Scientist: The target is a bacterial poly(A) polymerase, possibly just one domain: MYKVNIRTIKNTDKFIQMVKNSSGSVFLEMPDETLCDLKQNTAALQMLRMINPGELWLDLFLTDAQDSYNFMAYMVGAGA

The starting nanobody is: QVQLQESGGGLVQPGGSLRLSCAASGFTLSNYINGWFRQAPGKEREFVAASNVASGVTNYADSVKGRFTISTDNAKNTVYLQMNSLNSGDTAVYYCAAWRLKRTPGRGSTLVMYWGQGTQVTVSS

The predicted pose of the binder on its target:
Amino acid sequence: MYKVNIRTIKNTDKFIQMVKNSSGSVFLEMPDETLCDLKQNTAALQMLRMINPGELWLDLFLTDAQDSYNFMAYMVGAGA
Amino acid sequence: QVQLQESGGGLVQPGGSLRLSCAASGFTLSNYINGWFRQAPGKEREFVAASNVASGVTNYADSVKGRFTISTDNAKNTVYLQMNSLNSGDTAVYYCAAWRLKRTPGRGSTLVMYWGQGTQVTVSS
């Protein structure tokens, strides 16, 4: 599984679209360390639209390598 | 013990009104995004309304805008859904929900999500 750290989300609609268009699964961690699949939990995804984007420190766990690259390129501006 | 408990569902005629209530215990509702979802038989659960008490922002599904109003009473730790001009498409089990991202030292933010057990709303002609 690949991990991408998201510091902020400035465009929540774009972020949600990237999740929906992912080839693999996109997970968030829950407090008990189980994983919530955002593609299977549309309620959680809809509610991400209302979170103030500030500094989130959000770890995404991804099952597809190309998806992980796409999220890194989008969100964290990792050195090319 | 964390709990969300819905009440106020029932049978109502088209054009009628209902007010749903959701009382939270074990946590402070105003620290969360509070909302309502609904699920009709054979359909996926769909978003209805949500309120971010901290920012003052509310959001509604297009199908309920102008007819439904979400509100909160922080002293009672309760979120409400006022439903007016009901029609048969509003028949569903309505679920109260509360969400936040919680920062935990040494971890990324985690998704905290609580759900009520649901209350039935039936609009019959």
């Amino acid at each position: 599984m690949y991990k991408v750290n998201i510091r902020t989300i400035k465009n929540t609609d774009k972020f949600i679209q990237m999740v929906k268009n992912s080839s693999g699964s996109v997970f968030l961690e829950m407090p008990d360390e189980t994983l919530c699949d955002l593609k299977q939990n549309t309620a959680a995804l809809q509610m991400l639209r209302m979170i103030n984007p500030g500094e989130l420190w959000l770890d995404l766990f991804l099952t597809d390598a190309q998806d992980s690259y796409n999220f890194m390129a989008y969100m964290v501006g990792a050195g090319a | 013990q964390v709990q969300l408990q819905e009440s106020g569902g029932g049978l109502v005629q088209p054009g009628g009104s209902l007010r749903l209530s959701c009382a939270a215990s074990g946590f402070t509702l105003s620290n969360y995004i509070n909302g309502w979802f609904r699920q009709a038989p054979g359909k996926e659960r769909e978003f209805v309304a949500a309120s971010n008490v901290a920012s003052g922002v509310t959001n509604y599904a297009d199908s309920v805008k102008g007819r439904f109003t979400i509100s909160t009473d922080n002293a009672k730790n309760t979120v409400y859904l006022q439903m007016n001009s009901l029609n048969s498409g509003d028949t569903a089990v309505y679920y109260c929900a509360a969400w936040r991202l919680k920062r935990t030292p040494g971890r990324g933010s985690t998704l905290v999500m609580y759900w009520g057990q649901g209350t039935q709303v039936t609009v019959s002609s």

Colleague: All structures and binding outcomes here are computed predictions, not measurements.

Scientist: Numbering sequentially along each chain, take V57R in CDR2, where valine grazes target Met50. Does the binder attach better?

Colleague: No, it is predicted to attach about as before. Arginine rests on target Met50 and hydrogen-bonds to the Ile51 backbone, but binder Met113 loses target Ala44. The starting design remains the incumbent.

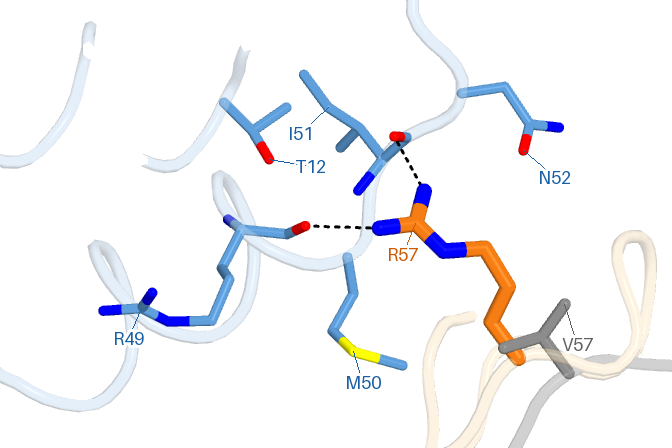
V57R near target Arg49, Met50 and Ile51, with the old side chain gray, the new one orange and target residues blue. Dashes in these pictures mark polar contacts in a single prediction; only those that persist from model to model count as bonds in the text.

Scientist: In CDR1, Ile33 lies against target Met47, Met50 and Ile51. Is binding preserved with I33L?

Colleague: Essentially preserved, in the prediction, so the incumbent stays. Leucine keeps target Met50 and Ile51 but leaves Met47, which binder Trp99 now hydrogen-bonds through the backbone. These shifts may cancel out.

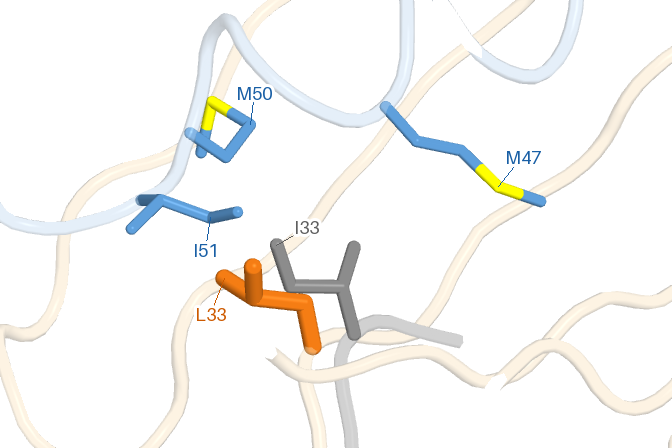
I33L with target Met47, Met50 and Ile51.

Scientist: Next is T58S/N59D/S109Y/L111W. In CDR2, Thr58 grazes target Met50 and Asn59 rests on it. In CDR3, Ser109 hydrogen-bonds to the target backbone at Leu56 and Trp57, while Leu111 touches Leu28 and Cys36 and pairs backbones with Glu29. Stronger binder, weaker, or no change?

Colleague: A weaker predicted binder. Tryptophan additionally reaches target Met47, Leu48 and Ile51, but tyrosine lies against Trp57 without serine's hydrogen bonds. That loss may matter, though no swap is isolated.

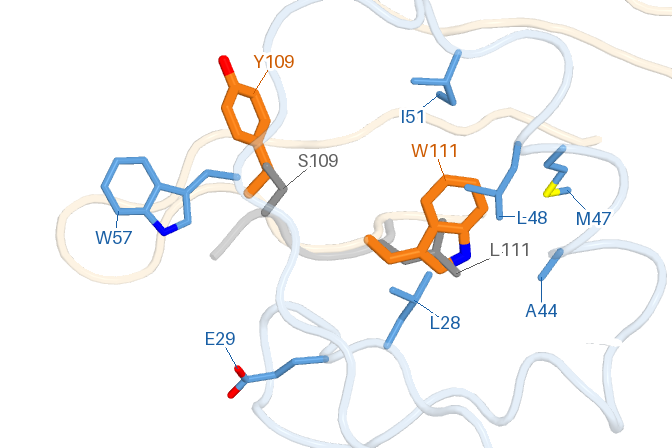
L111W and S109Y among target Leu28, Met47, Leu48 and Trp57.

Scientist: Arg107 in CDR3 forms a salt bridge with target Glu29 and hydrogen-bonds to the Met30 and Pro31 backbone. How would affinity compare with R107P?

Colleague: Predicted affinity is lower than the incumbent's. Proline only brushes target Lys3, Asn5, Trp57 and Asp59. Losing the charge and hydrogen-bond donors is the likely cost, and its ring may also constrain the loop.

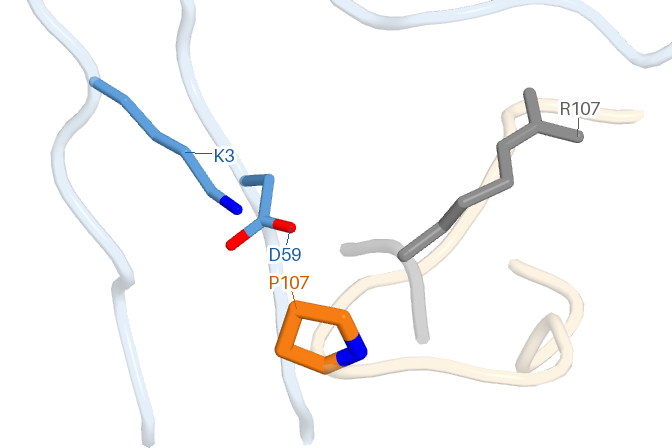
R107P near target Lys3 and Asp59, with the old binder overlaid on the new pose.

Scientist: Would L111I be preferred? That leucine touches target Leu28 and Cys36 and pairs backbones with Glu29.

Colleague: No, neither is predicted to bind better, so the incumbent stands. Isoleucine keeps only target Leu28, while binder Trp99 picks up target Ile51. A similarly sized hydrophobic residue apparently suffices.

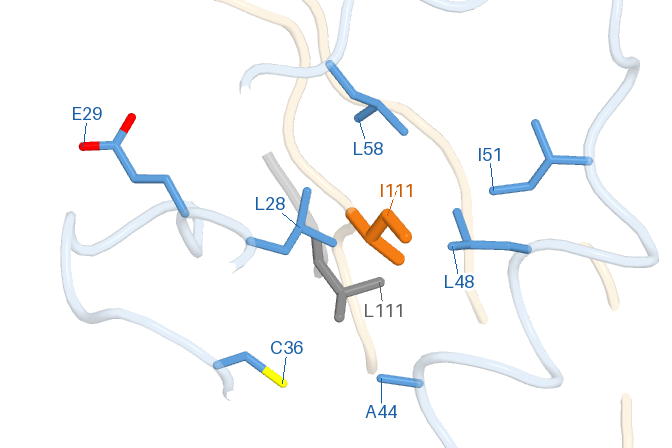
L111I with target Leu28, Glu29 and Cys36.

Scientist: Back to binder Ile33, against target Met47, Met50 and Ile51. Does I33V attach better?

Colleague: Yes, it is predicted to attach better and becomes the incumbent. Valine keeps only target Met50, but binder Trp99 gains target Met50, Ile51 and a hydrogen bond to the Met47 backbone. The smaller residue may let tryptophan settle in, even though binder Leu111 loses some contacts.

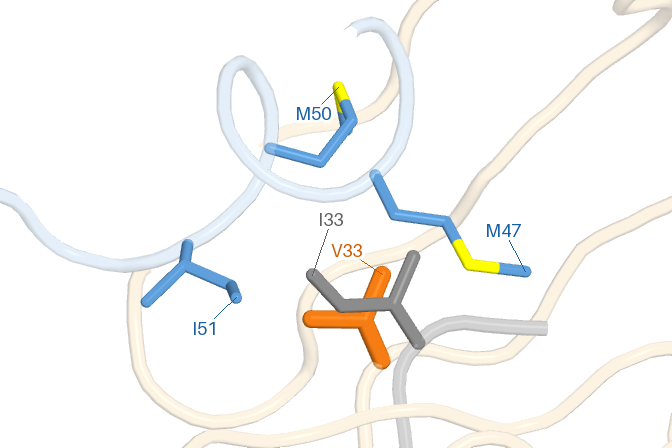
I33V with target Met47, Met50 and Ile51.

Scientist: Val112 in CDR3 now just brushes target Pro31. Is binding preserved with V112P?

Colleague: No, predicted binding is reduced. Proline sits more closely against target Pro31, while binder Trp99 loses target Ile51. The contacts don't clearly explain it, though proline may strain the loop.

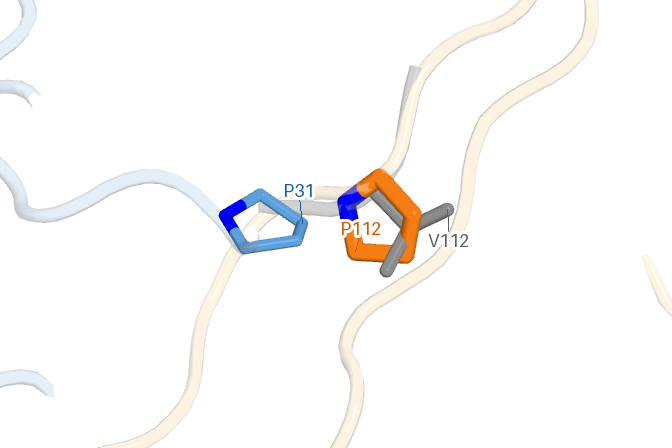
V112P beside target Pro31.

Scientist: Binder Leu111 currently touches target Leu28 and Ala44. Where does L111G fall: stronger, weaker, or unchanged?

Colleague: Much weaker, by prediction. Glycine pairs backbones with target Glu29 but has no side chain to cover the hydrophobic surface. Since isoleucine was tolerated, nonpolar bulk probably matters here, and glycine may also loosen the loop.

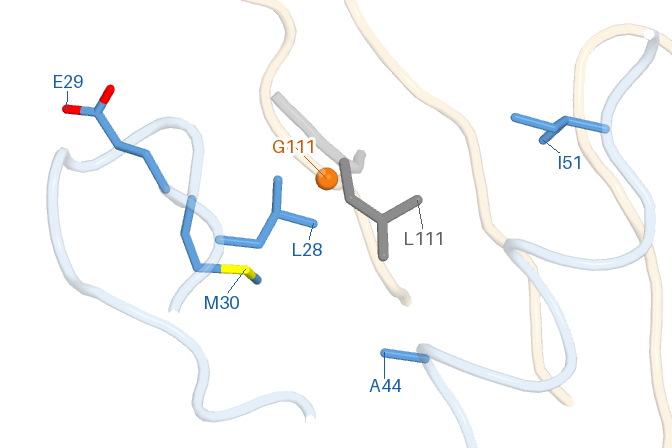
L111G with target Leu28, Glu29 and Ala44.

Scientist: Binder Ser109 hydrogen-bonds to the target Trp57 backbone through both its own backbone and its side chain. Imagine only S109L changes. How does affinity compare?

Colleague: It is expected to be lower. Leucine keeps the backbone pairing and touches target Leu56 and Trp57, but the hydroxyl's bond goes, and binder Arg103 loses target Trp57. This strand edge seems to suit a small polar residue.

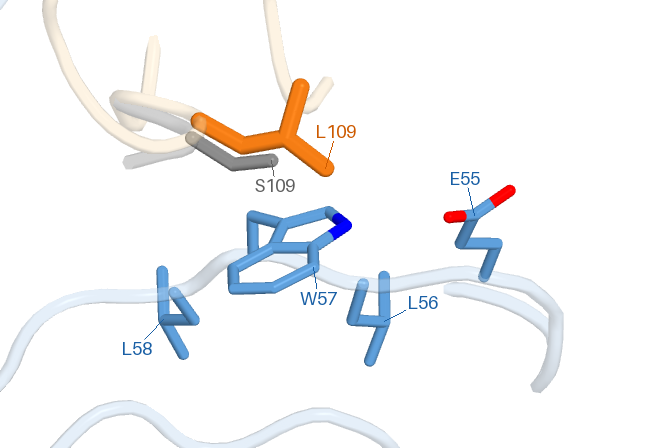
S109L beside target Leu56 and Trp57.

Scientist: Trp99 in CDR3 covers target Met47, Met50 and Ile51 and hydrogen-bonds to the Met47 backbone. Would W99L be preferred?

Colleague: Yes, it is predicted to bind better and takes over as incumbent. Leucine gives up the hydrogen bond and nestles among target Ala44, Met47, Leu48 and Ile51, while binder Val33 regains target Met47 and Ile51. A compact aliphatic residue probably fits this helical surface better than a broad ring.

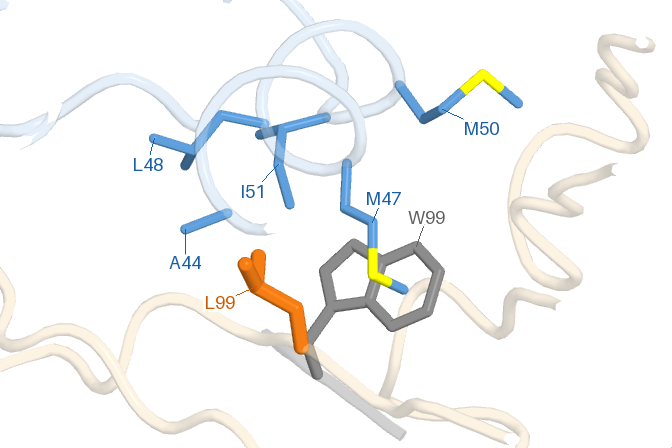
W99L among target Ala44, Met47, Leu48 and Ile51.

Scientist: Now V57R/K102L/T110L/M113F. Binder Val57 rests on target Met50. In CDR3, Lys102 has no steady partner, Thr110 touches target Glu29, Met30 and Pro31, and Met113 touches Ala43 and Ala44. Does this design attach better?

Colleague: Yes, predicted attachment improves, making it the incumbent. Binder Phe113 adds target Met47, and binder Arg57 hydrogen-bonds to the target Arg49 backbone. Binder Leu110 keeps threonine's partners, and Leu102 still has none. Extra hydrophobic coverage may help, but no swap can take the credit, and V57R alone made little difference earlier.

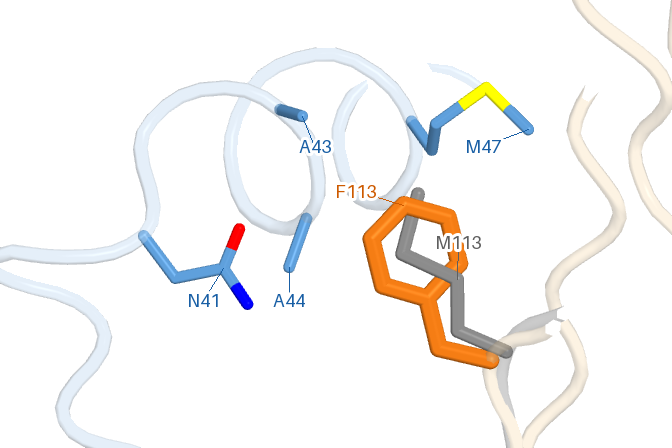
M113F with target Ala43, Ala44 and Met47.

Scientist: Leu101 in CDR3 sits among target Leu48, Leu56 and Leu58. Is binding preserved with L101Y?

Colleague: No, it is predicted to fall sharply. Tyrosine touches target Leu28, Leu56, Trp57 and Leu58 and hydrogen-bonds to the Asp59 backbone. However, it leaves Leu48, and binder Val33 and Leu99 both lose target Ile51. The larger ring probably disrupts the neighboring packing.

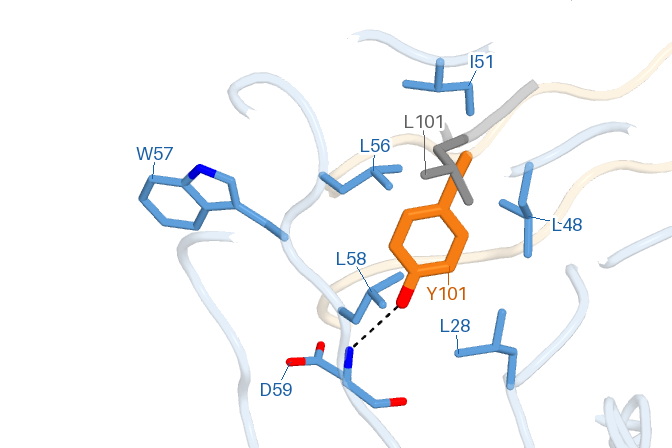
L101Y among target Leu48, Leu56, Leu58 and Asp59.

Scientist: Consider N34R/T58S/S109G/L111G. Binder Asn34, in CDR1, grazes target Met47, and binder Thr58 grazes Met50. Binder Ser109 bonds to target Trp57, and binder Leu111 engages Leu28, Glu29 and Cys36. Stronger, weaker, or no change?

Colleague: A far weaker predicted binder. No reliable pose emerges, so the new contacts are unknown. L111G was very damaging alone and is a plausible contributor.

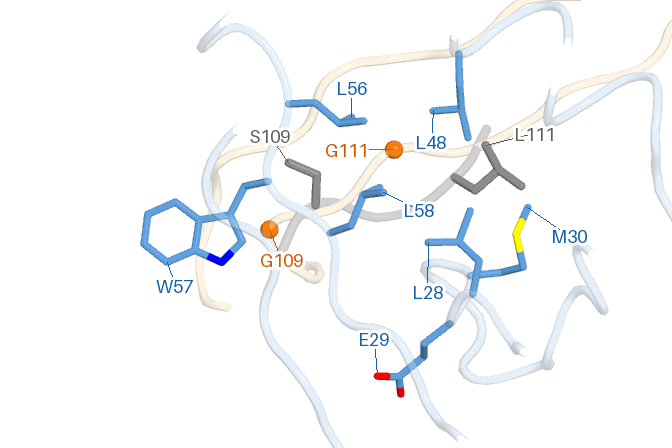
L111G and S109G near target Leu28, Glu29 and Trp57.

Scientist: R103H/G108S/S109G/F113V is all in CDR3. Arg103 leans on target Trp57, Gly108 bonds through its backbone to Asp59, Ser109 bonds to Trp57, and Phe113 covers Ala43, Ala44 and Met47. How would affinity compare?

Colleague: Predicted affinity is far lower. Histidine keeps target Trp57, and the new serine adds a bond to Asp59. But binder Gly109 loses the strand pairing, and Val113 loses the target helix. Those losses may dominate, though the swaps can't be separated.

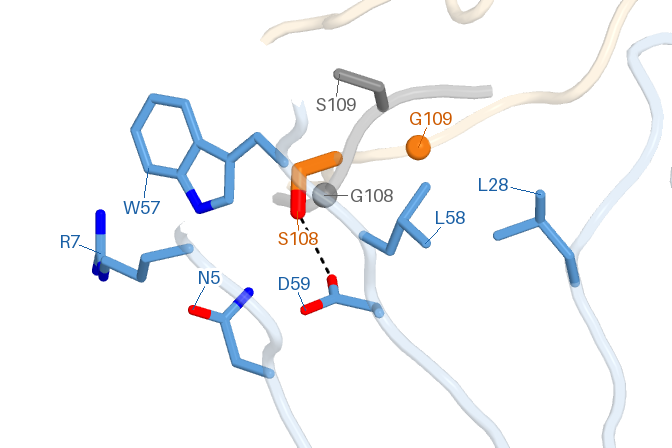
G108S and S109G near target Trp57, Leu58 and Asp59.

Scientist: Binder Leu99 sits among target Ala44, Met47, Leu48 and Ile51. Would L99R be preferred?

Colleague: No, the incumbent is predicted to bind far better. Arginine forms a salt bridge with target Glu55 and a hydrogen bond to the Met50 backbone, but it leaves Ala44 and Leu48, and the pose shifts. A long, charged side chain probably can't replace the nonpolar fit.

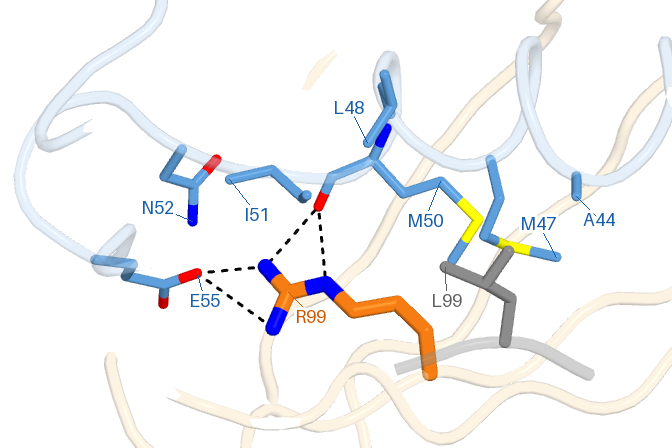
L99R with target Met47, Met50, Ile51 and Glu55.

Scientist: In N59V/R103V/G108N/F113N, the original binder residues touch, respectively, target Met50, Trp57, Asp59 and the helix at Ala43, Ala44 and Met47. Does it attach better?

Colleague: No, it is predicted to attach much less well, and its placement is too uncertain to read contacts. Putting polar asparagine in place of binder Phe113 could hurt, but so could the other swaps.

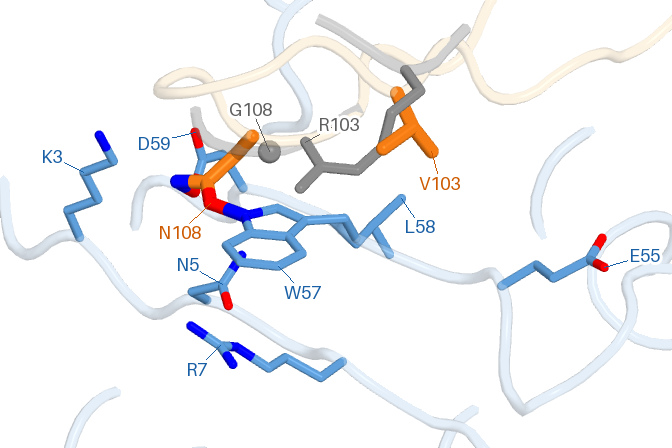
G108N and R103V near target Trp57 and Asp59.

Scientist: Take V33A/A50V/S55G/L101F. Binder Val33 touches target Met47, Met50 and Ile51. In CDR2, Ala50 touches target Met50, and Ser55 grazes target Asn52. Binder Leu101 meets target Leu48, Leu56 and Leu58. Is binding preserved?

Colleague: No, the prediction is reduced binding. Phenylalanine adds target Leu28 and Ile51, and the new valine adds Met47. Yet binder Ala33 hardly reaches its partners, binder Leu99 loses target Leu48, and binder Asn52 loses its bond to target Met50. Crowding at binder position 101 would echo the tyrosine result, but the cause isn't isolated.

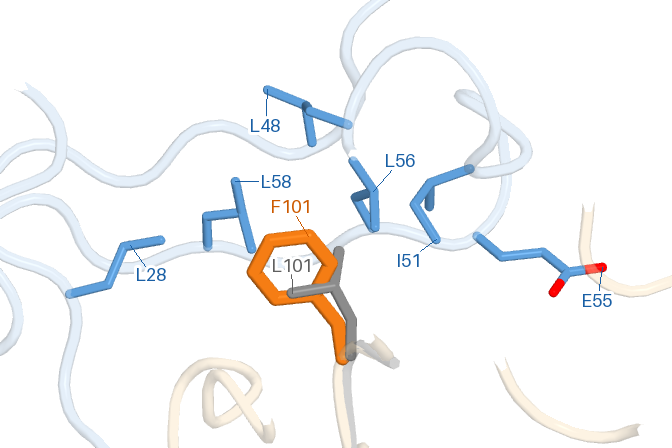
L101F among target Leu28, Leu48, Leu56 and Leu58.

Scientist: Binder Asn34 grazes target Met47. Is N34T stronger, weaker, or unchanged?

Colleague: Essentially no predicted change, so the incumbent stays. Threonine also just skims target Met47, suggesting this position contributes little directly.

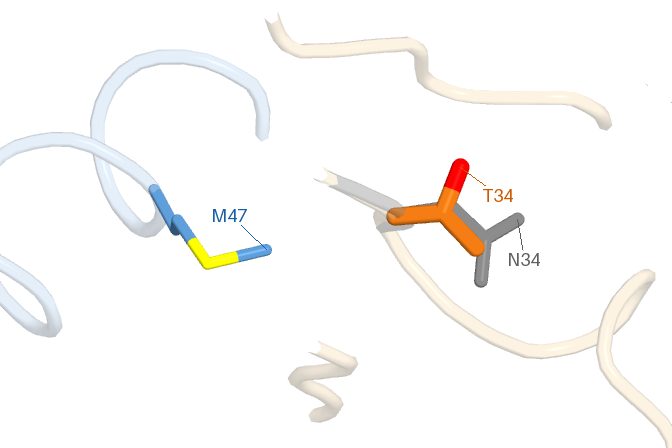
N34T near target Met47.

Scientist: Which design is best overall?

Colleague: The one carrying I33V/V57R/W99L/K102L/T110L/M113F. It is predicted to bind far better than the start, with a confidently modelled interface: QVQLQESGGGLVQPGGSLRLSCAASGFTLSNYVNGWFRQAPGKEREFVAASNVASGRTNYADSVKGRFTISTDNAKNTVYLQMNSLNSGDTAVYYCAALRLLRTPGRGSLLVFYWGQGTQVTVSS

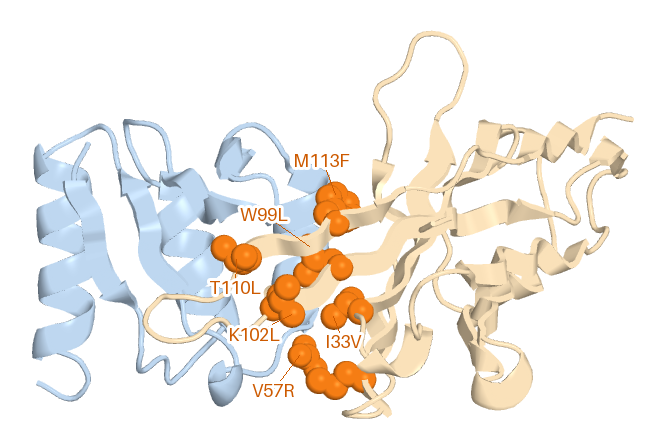
The whole final complex, with the target pale blue, the binder pale orange and side chains that differ from the start as orange spheres.

Scientist: What does this target want from a binder?

Colleague: The predictions favor well-fitted hydrophobic side chains over the target's Ala43 to Ile51 stretch and neighboring leucines. On the binder, that means valine at 33, leucine at 99 and 101, and leucine or isoleucine at 111. Phe113 and Leu110 belong to the best design, though neither is tested alone.

They also favor keeping CDR3's polar anchors: binder Arg107 paired with target Glu29, and a small Ser109 bonded to the target Trp57 backbone. CDR2 surrounds target Met50 in the final model.

Avoid arginine at binder position 99, tyrosine at 101, glycine at 111, bulk at 109 and proline at 107 or 112. Extra hydrogen bonds or salt bridges are not predicted to pay when they come at the cost of the hydrophobic fit.